# Designing a nanobody against a planctomycete prolyl isomerase

A tryptophan marks the site on this target, in the company of two phenylalanines and a tyrosine. Around this greasy, aromatic patch lie charged residues, both lysines and aspartates, so a binder has to satisfy two kinds of chemistry at once. The target is a peptidyl-prolyl cis-trans isomerase from Planctomycetota, a member of an enzyme class that helps proline-containing chains change shape.

The binder is a nanobody, numbered sequentially along the chain shown. Nothing here was tested in the lab: the structures and every effect on binding are a model's predictions.

Target sequence: MNLGLNASRRHLLSLSCLATALLYCTGCSQLMPGPPAPAADADPEFTTTDSGLKYRILRQSDGVKPKPGQHVKVDYEGRLDDGTLFDSSYQKGTSAIFSLDDVVAGWTEGLRYVGEGGMIELEIPSELGYGAAGKPPTIPRDATLHFTVELIRVFPHPR

Starting nanobody: QVQLQESGGGLVQAGGSLRLSCAASERTFSTLDMGWFRQGPGKEREFAAAISWSGGSTYYADSVKGRFTISRDNDKNTVYLQMNSLKPDDTAVYYCAANDHPAVVRLRSRESYNYWGQGTQVTVSS

Structure prediction before any mutation:
């Protein structure tokens, strides 16, 4: 295939750079640390709950599911509709611990559907996230938030 | 790195008022969510108030709602806690805290804050 003589060189160069980067990075696991691929038992479709939250389980687990008031240890990645990465425990190199009483509403509801050791994908409409205000510089107004969350541990209720 | 310094604590009679200040060293202060926590004698550190980076959302513990007002001045890199109608039970060390996590935490949990001041003592005498 000879693409060097075509009038669409800017489009071809952009596509070629993306394809080349992906191919050469098969042996380079450090390019974008992130969640593992969905497991073979992943849900094929999203479930929409009464609040408008959408979720699907990416790795099933029969482990304990978090309840209100509990802390969880997670690895997670958050992206905007356009794919912009705005937060990642994988890139920070350390898992995070959060109280389910003090996370965005989409997390409080969504993590109750996944068992310890599992992985869940969340699509959080803005009213269950940061709403009309967003959180600059990274979260625009009215943003839908896309998370992949590995639930590593559920802690007992704090004393 | 964000460094936080509280001021404005002291001794006040019940029914009185104080205003606490927390100055931040960070030039990106306008992107930080800010909170106040307090620790009474022999107690765990507990949530008192929080304000979002934009100032558009404020949160209060039930024990202080209606009496305390959190506010921020991004030009001065400072968050304030106006404390009115003080009670002896409000006696505590008050800590300023900051959160730079963009979209996960809601601000009531102490574990959500990764920067902390050294605290300022508030003592309310009966």
């Amino acid at each position: 295939m000879n693409l060097g003589l075509n009038a669409s060189r800017r489009h071809l160069l952009s596509l070629s750079c993306l394809a080349t980067a992906l191919l050469y990075c098969t042996g380079c696991s450090q390019l974008m640390p992130g969640p593992p691929a969905p497991a073979a038992d992943a849900d094929p479709e999203f479930t929409t709950t009464d609040s408008g939250l959408k979720y699907r389980i990416l790795r099933q687990s029969d482990g304990v599911k978090p309840k209100p008031g509990q802390h969880v240890k997670v690895d997670y990645e958050g992206r905007l509709d356009d794919g912009t990465l705005f937060d990642s425990s994988y890139q920070k190199g350390t898992s995070a611990i959060f109280s389910l009483d003090d996370v965005v509403a989409g997390w409080t509801e969504g993590l109750r559907y996944v068992g310890e050791g599992g992985m869940i994908e969340l699509e959080i409409p803005s009213e269950l996230g940061y709403g009309a205000a967003g959180k600059p510089p990274t979260i625009p107004r009215d943003a839908t938030l896309h998370f992949t969350v590995e639930l590593i541990r559920v802690f007992p209720h704090p004393r | 790195q964000v460094q936080l310094q509280e001021s404005g604590g002291g001794l006040v009679q019940a029914g009185g008022s104080l205003r606490l200040s927390c100055a931040a060293s960070e030039r990106t202060f306008s992107t930080l969510d800010m909170g106040w926590f307090r620790q009474g004698p022999g107690k765990e550190r507990e949530f008192a108030a929080a304000i979002s980076w934009s100032g558009g959302s404020t949160y209060y513990a039930d024990s202080v709602k209606g009496r305390f007002t959190i506010s921020r001045d991004n030009d001065k890199n400072t968050v304030y806690l106006q404390m009115n109608s003080l009670k002896p039970d409000d006696t505590a060390v008050y800590y300023c805290a900051a959160n730079d996590h963009p979209a996960v935490v809601r601000l009531r949990s102490r574990e959500s804050y990764n920067y902390w001041g050294q605290g300022t003592q508030v003592t309310v005498s009966s």

The tryptophan is target Trp107, and its aromatic companions are Tyr76, Phe98 and Phe147. The nanobody reaches them with its third loop, CDR3, while Asp33 in CDR1 and Trp53 in CDR2 sit near target Lys135. Each candidate below is compared with the parent sequence, meaning the best design so far.

## 1. H101Y and A103V

Problem: What do a larger aromatic and a larger aliphatic side chain do in CDR3? In the parent sequence, binder His101 hydrogen-bonds to target Lys92, and its backbone bonds to Lys135. Binder Ala103 rests against target Phe86 and Ile139.

Solution: The pair is predicted to stabilize the complex by a wide margin, and both mutations are carried forward. Tyr101 now lies against target Ala96 and Phe98. Val103 reaches Phe98, Val103, Val104 and Trp107 of the target, taking over part of the role of its neighbor, binder Val104. More nonpolar surface against a nonpolar patch probably helps, though the two changes cannot be separated.

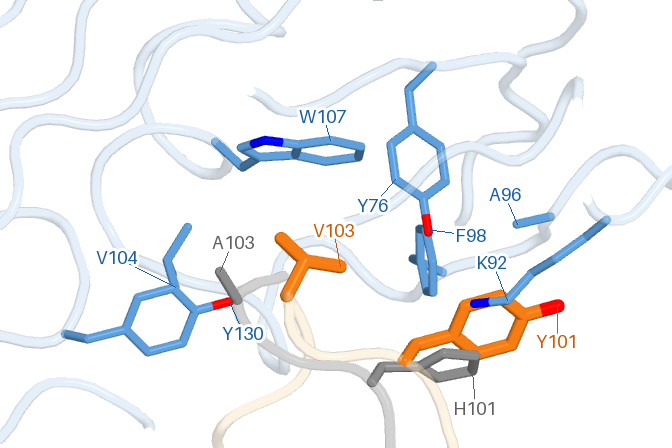
Close-up of H101Y and A103V, with the old side chains gray, the new ones orange and target residues including Phe98, Trp107 and Lys92 in blue. Throughout, dashed lines are the polar contacts of just the one model drawn; the text counts only contacts that most of the models share.

## 2. V105N

Problem: Can a polar amide replace a valine further along CDR3? Binder Val105 touches target Val103 and Val104, and its backbone pairs with that of target Asp102.

Solution: This candidate is predicted to destabilize the complex, so Val105 stays. Asn105 keeps the backbone pairing and both valine contacts, and even adds target Tyr130. Nearby, binder Val103 gives up a backbone hydrogen bond to Tyr130 while binder Val104 gains one. These contacts do not explain the loss.

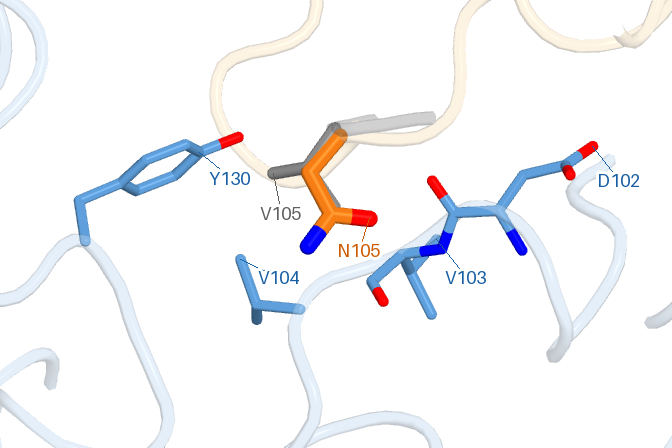
Close-up of V105N beside target Asp102, Val103, Val104 and Tyr130.

## 3. D33N and Y101L

Problem: Does the interface need a charge at position 33 and an aromatic ring at 101? Binder Asp33 forms a salt bridge with target Lys135, and binder Tyr101 sits on Ala96 and Phe98.

Solution: Together the mutations are predicted to destabilize the complex severely, and neither is kept. The model finds no dependable placement for the nanobody, so there are no new contacts to read. Asparagine cannot supply the negative charge that Lys135 was paired with, and leucine has no ring to set against Phe98. Either loss could matter, and this candidate does not say which dominates.

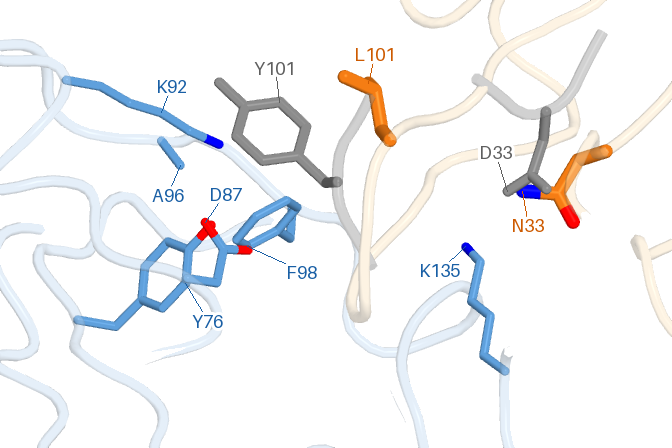
Close-up of D33N and Y101L, with target Lys135, Ala96 and Phe98 among the residues drawn.

## 4. W53D

Problem: What suits the CDR2 position that faces a lysine and two prolines? Binder Trp53 lies across target Lys135, Pro136 and Pro137.

Solution: W53D is predicted to stabilize the complex, and it joins the parent sequence. Asp53 leaves the prolines but stays against Lys135 and forms a salt bridge with it. A backbone hydrogen bond from binder Val103 to target Tyr130 disappears. The likely reason for the gain is charge: an acid complements a lysine in a way that tryptophan cannot.

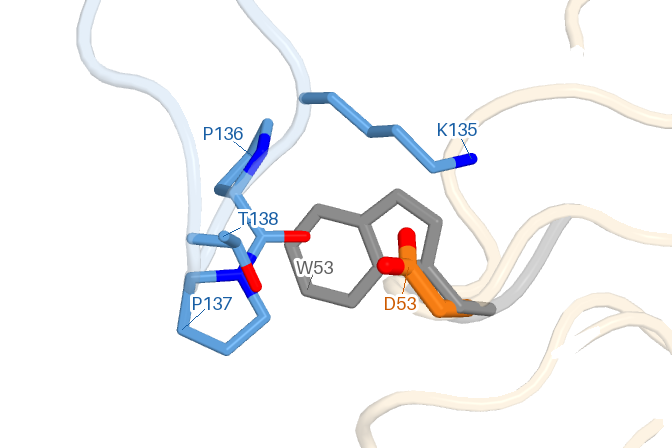
Close-up of W53D near target Lys135, Pro136 and Pro137.

## 5. Y101E and V105H

Problem: Could an acid at 101 and a histidine at 105 serve this site? Binder Tyr101 now touches target Lys92, Ala96 and Phe98. Binder Val105 touches Val103, Val104 and Tyr130, with its backbone paired to Asp102.

Solution: The complex is predicted to be heavily destabilized, and the parent sequence stands. Once more the modelled nanobody has no reliable position on the target. Glutamate might have attracted Lys92, but a charged group is a poor match for Phe98. That is only a partial reading, because V105H changed at the same time.

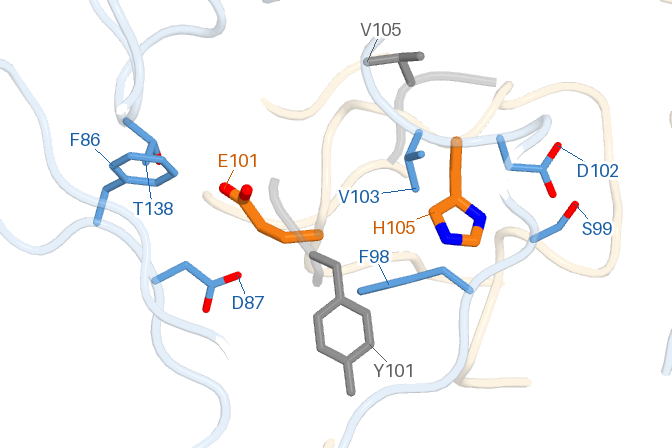
Close-up of Y101E and V105H laid onto the earlier design's pose, with target Phe98, Asp102 and Val103 among the residues drawn.

## 6. S109D

Problem: How does the site respond to an extra negative charge close to target Asp102? Binder Ser109 hydrogen-bonds to that aspartate.

Solution: S109D is predicted to leave stability essentially unchanged, and the parent sequence keeps its serine. Asp109 still touches Asp102, but the hydrogen bond is gone and two like charges are now close together. That would suggest a penalty, and the contacts do not show what offsets it.

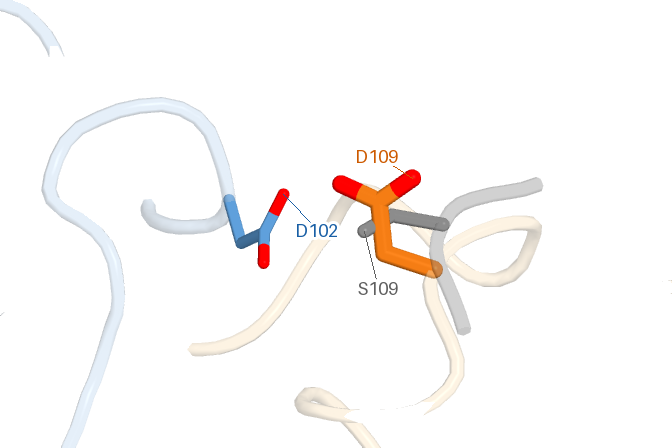
Close-up of S109D facing target Asp102.

## 7. V105I and S112R

Problem: Would a bulkier aliphatic at 105 and a positive charge at 112 improve the grip around target Asp102? Binder Val105 has the contacts described above, and binder Ser112 hydrogen-bonds to Asp102.

Solution: This candidate is predicted to destabilize the complex strongly, and neither mutation is adopted. Arg112 does form a salt bridge with Asp102, yet the whole nanobody shifts. Ile105 is left with only loose contact to target Asp102, Val103 and Tyr130, and its backbone pairing is lost. The added bulk at either position may be hard to fit, but the pair does not reveal which one moves the binder.

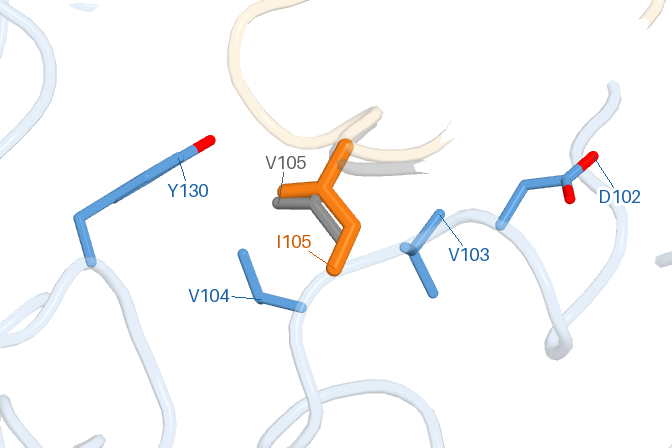
Close-up of V105I near target Asp102, Val103, Val104 and Tyr130.

## 8. P102V

Problem: Is proline needed at 102, or will another small nonpolar residue do? Binder Pro102 rests on target Phe86 and Asp87, with a backbone hydrogen bond to Tyr130.

Solution: The swap is predicted to be neutral for the complex, so Pro102 remains. Val102 keeps the old contacts, adds Ile139 and gains a backbone hydrogen bond to Asp87. Meanwhile, binder Asp100 loses its backbone hydrogen bond to target Lys92. The gains and the loss may roughly cancel.

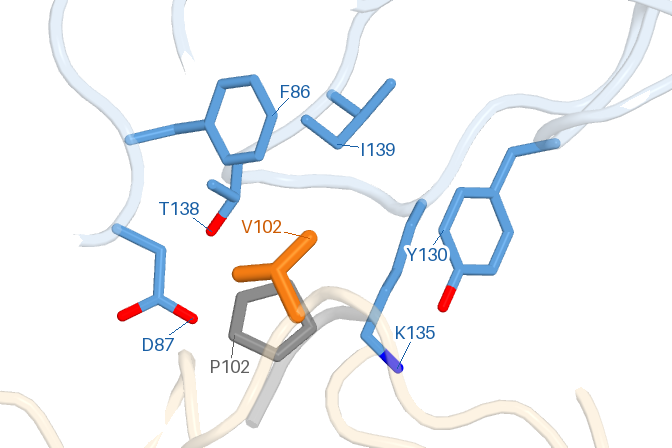
Close-up of P102V among target Phe86, Asp87, Tyr130 and Ile139.

## 9. D33W and Y101Q

Problem: What if position 33 becomes a large aromatic and 101 a polar amide? Binder Asp33 holds its salt bridge with target Lys135, and binder Tyr101 covers Lys92, Ala96 and Phe98.

Solution: A large destabilization of the complex is predicted, and both original residues stay. The model cannot place this nanobody with any assurance. Tryptophan removes the charge that answered Lys135, while glutamine removes the ring beside Phe98. The result echoes D33N with Y101L, but again the two positions changed together.

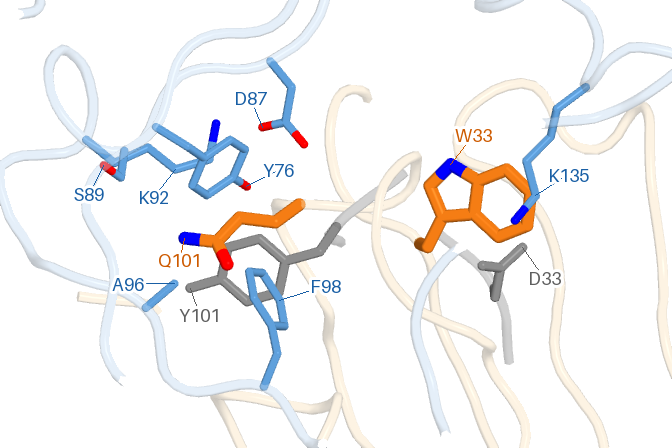
Close-up of D33W and Y101Q, with target Lys135, Lys92 and Phe98 among the residues drawn.

## 10. V105N, L107G and S112A

Problem: How does V105N behave when two other CDR3 positions change with it? Binder Val105 touches target Val103, Val104 and Tyr130. Binder Leu107 has no steady contact with the target, and binder Ser112 hydrogen-bonds to Asp102.

Solution: The trio is predicted to stabilize the complex, and all three mutations enter the parent sequence. Asn105 keeps the backbone pairing with Asp102, while Gly107 and Ala112 make only glancing contact with that residue. Elsewhere, binder Asp100 gains a salt bridge with target Lys92, and the backbones of binder Arg108 and Ser109 bond to Asp102. Binder Arg106 loses its own salt bridge there. Since V105N alone looked unfavorable in an earlier parent, its effect seems to depend on context, and no single mutation earns the credit.

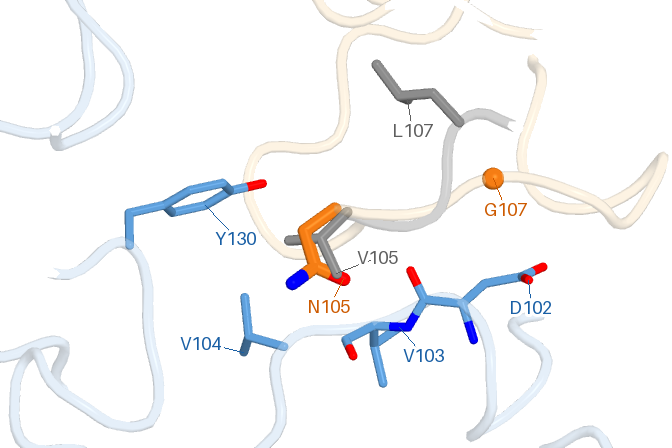
Close-up of V105N and L107G near target Asp102, Val103, Val104 and Tyr130.

## 11. D53P, D100E and V104L

Problem: Can three contact residues change at once? Binder Asp53 pairs with target Lys135 and binder Asp100 with Lys92. Binder Val104 sits against Phe98, with a backbone hydrogen bond to Tyr130.

Solution: The complex is predicted to be destabilized by a large amount, and the parent sequence is retained. No trustworthy placement emerges. Proline cannot replace the charge that Asp53 offers Lys135, which may contribute. D100E preserves charge and V104L preserves nonpolar character, so their shares remain unknown.

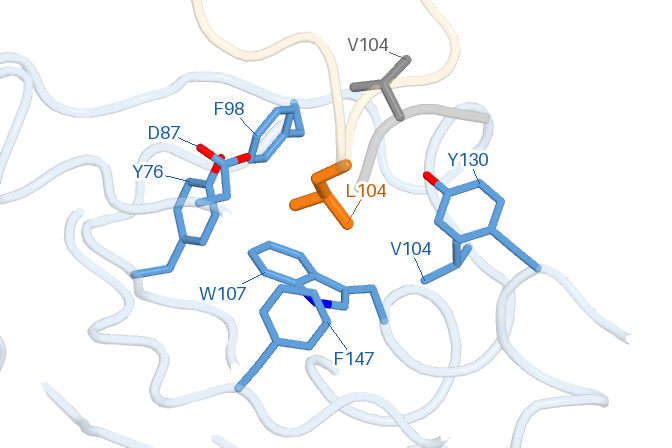
Close-up of V104L, with target Phe98, Trp107 and Tyr130 among the residues drawn.

## 12. P102K, V103S and A112H

Problem: Will polar side chains work where CDR3 meets the aromatic patch? Binder Pro102 touches target Phe86, Asp87 and Thr138. Binder Val103 lies against Phe98, Val103, Trp107 and Phe147, and binder Ala112 only grazes Asp102.

Solution: These mutations are predicted to destabilize the complex greatly, and none is kept. The model again loses a dependable pose. Serine is small and polar, a weak substitute for valine beside Trp107 and two phenylalanines, though the other two changes may share the blame.

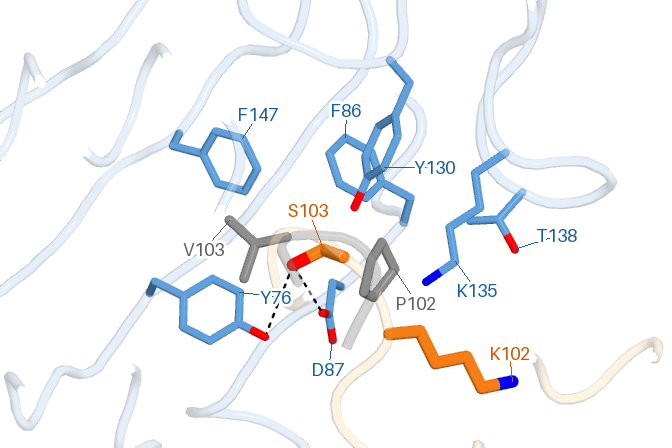
Close-up of P102K and V103S, with target Phe86, Asp87 and Phe147 among the residues drawn.

## 13. N105V and R108D

Problem: What follows from restoring valine at 105 while reversing the charge at 108? Binder Asn105 touches target Val104 and Tyr130 and pairs its backbone with Asp102. Binder Arg108 bonds to Asp102 through its backbone.

Solution: Severe destabilization of the complex is predicted, so Asn105 and Arg108 stay. No firm pose is left to examine. Asp108 could repel target Asp102, but S109D showed that a nearby acid is not always costly, so this is a tentative reading.

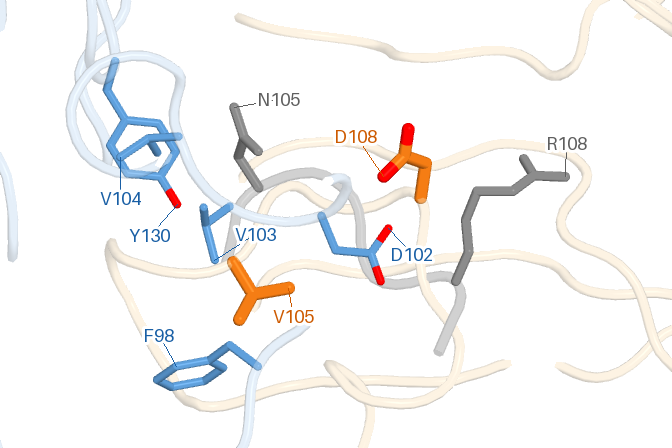
Close-up of N105V and R108D, with target Asp102, Val104 and Tyr130 among the residues drawn.

## 14. N99S and P102V

Problem: Does P102V act differently in the current parent sequence, alongside a change at 99? Binder Asn99 has no steady target contact. Binder Pro102 touches target Phe86, Asp87 and Thr138, with a backbone hydrogen bond to Tyr130.

Solution: The pair is predicted to stabilize the complex, and both mutations are carried forward. Ser99 still makes no steady contact. Val102 adds Ile139 and a backbone hydrogen bond to Asp87, while binder Val103 gains contact with Tyr76 and its own backbone bond to Asp87. Extra nonpolar contact may help, but P102V alone was neutral in an earlier parent, so the source of the gain is unresolved.

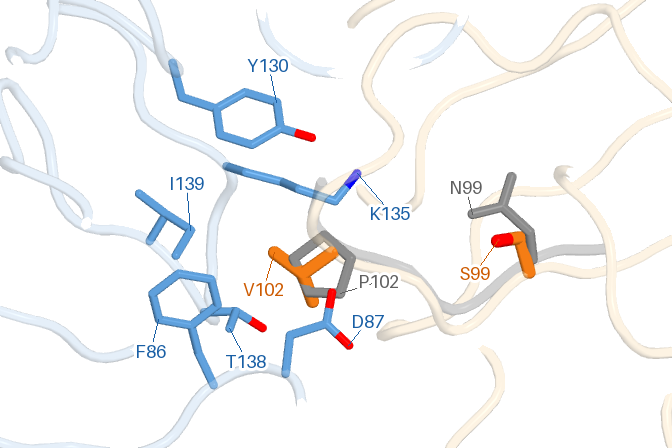
Close-up of N99S and P102V, with target Phe86, Asp87, Tyr130 and Ile139 among the residues drawn.

## 15. D53W and N105V

Problem: Do the starting residues at 53 and 105 fit the current parent sequence? Binder Asp53 holds its salt bridge with target Lys135. Binder Asn105 pairs its backbone with Asp102 and touches Val104 and Tyr130.

Solution: Restoring them is predicted to destabilize the complex, and the parent sequence stands. Trp53 covers Lys135 and Pro136 without a salt bridge. Val105 keeps its backbone pairing and adds target Val103, but binder Val103 loses Tyr76 and its bond to Asp87. The missing charge pair at Lys135 is a plausible cause, in line with W53D, although N105V may also contribute.

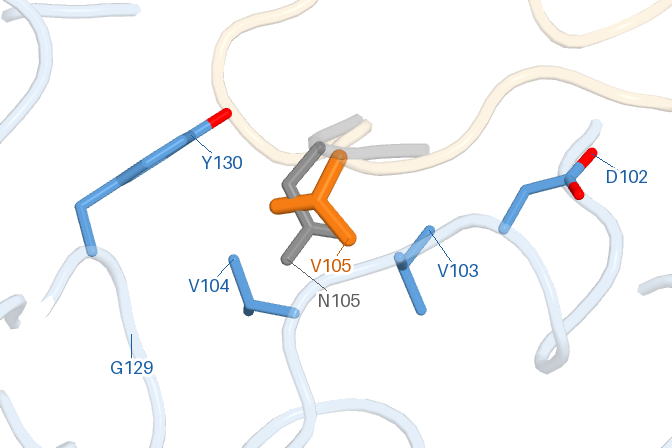
Close-up of N105V near target Asp102, Val103, Val104 and Tyr130.

## The final design

The best candidate is the parent sequence left standing after the last comparison. It carries W53D, N99S, H101Y, P102V, A103V, V105N, L107G and S112A, and it is predicted to be far more stable in complex than the starting design.

Final nanobody: QVQLQESGGGLVQAGGSLRLSCAASERTFSTLDMGWFRQGPGKEREFAAAISDSGGSTYYADSVKGRFTISRDNDKNTVYLQMNSLKPDDTAVYYCAASDYVVVNRGRSREAYNYWGQGTQVTVSS

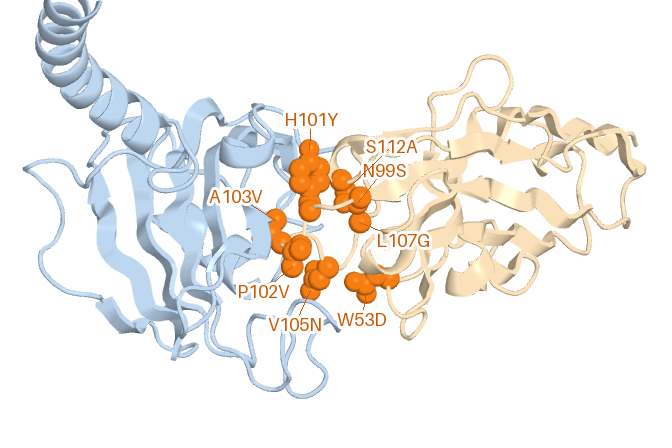
The whole final complex, with the target pale blue, the binder pale orange and the side chains that differ from the start shown as orange spheres.

## What this target wants from a binder

The predictions favor a nonpolar center with acids around it. At the center, binder Val103 meets target Tyr76, Phe98, Trp107 and Phe147, with Val104 beside it on Phe98. Small aliphatic side chains suit both positions. Serine at 103 and leucine at 104 appeared only in failed combinations, so the evidence against each is suggestive. Position 102 accepts proline or valine, while lysine there also failed only in company.

Position 101 favors tyrosine, which covers Lys92, Ala96 and Phe98. Leucine, glutamate and glutamine all did badly there, though always with a second mutation.

Acids suit the lysines. Asp53 facing Lys135 has the clearest support, because W53D was tested alone. Asp33 shares that lysine and Asp100 pairs with Lys92; keeping both is prudent, but neither was isolated.

Around target Asp102, backbone hydrogen bonds from binder positions 105, 106, 108 and 109 recur, and side-chain effects are harder to predict. Asparagine at 105 depends on its surroundings, and aspartate at 109 is neutral. Arginine at 112 formed a salt bridge in a candidate that still fared badly, so one attractive contact does not guarantee a better complex.

The predictions advise against removing the acids near the lysines, placing polar groups against the aromatic patch, or changing several contact residues at once.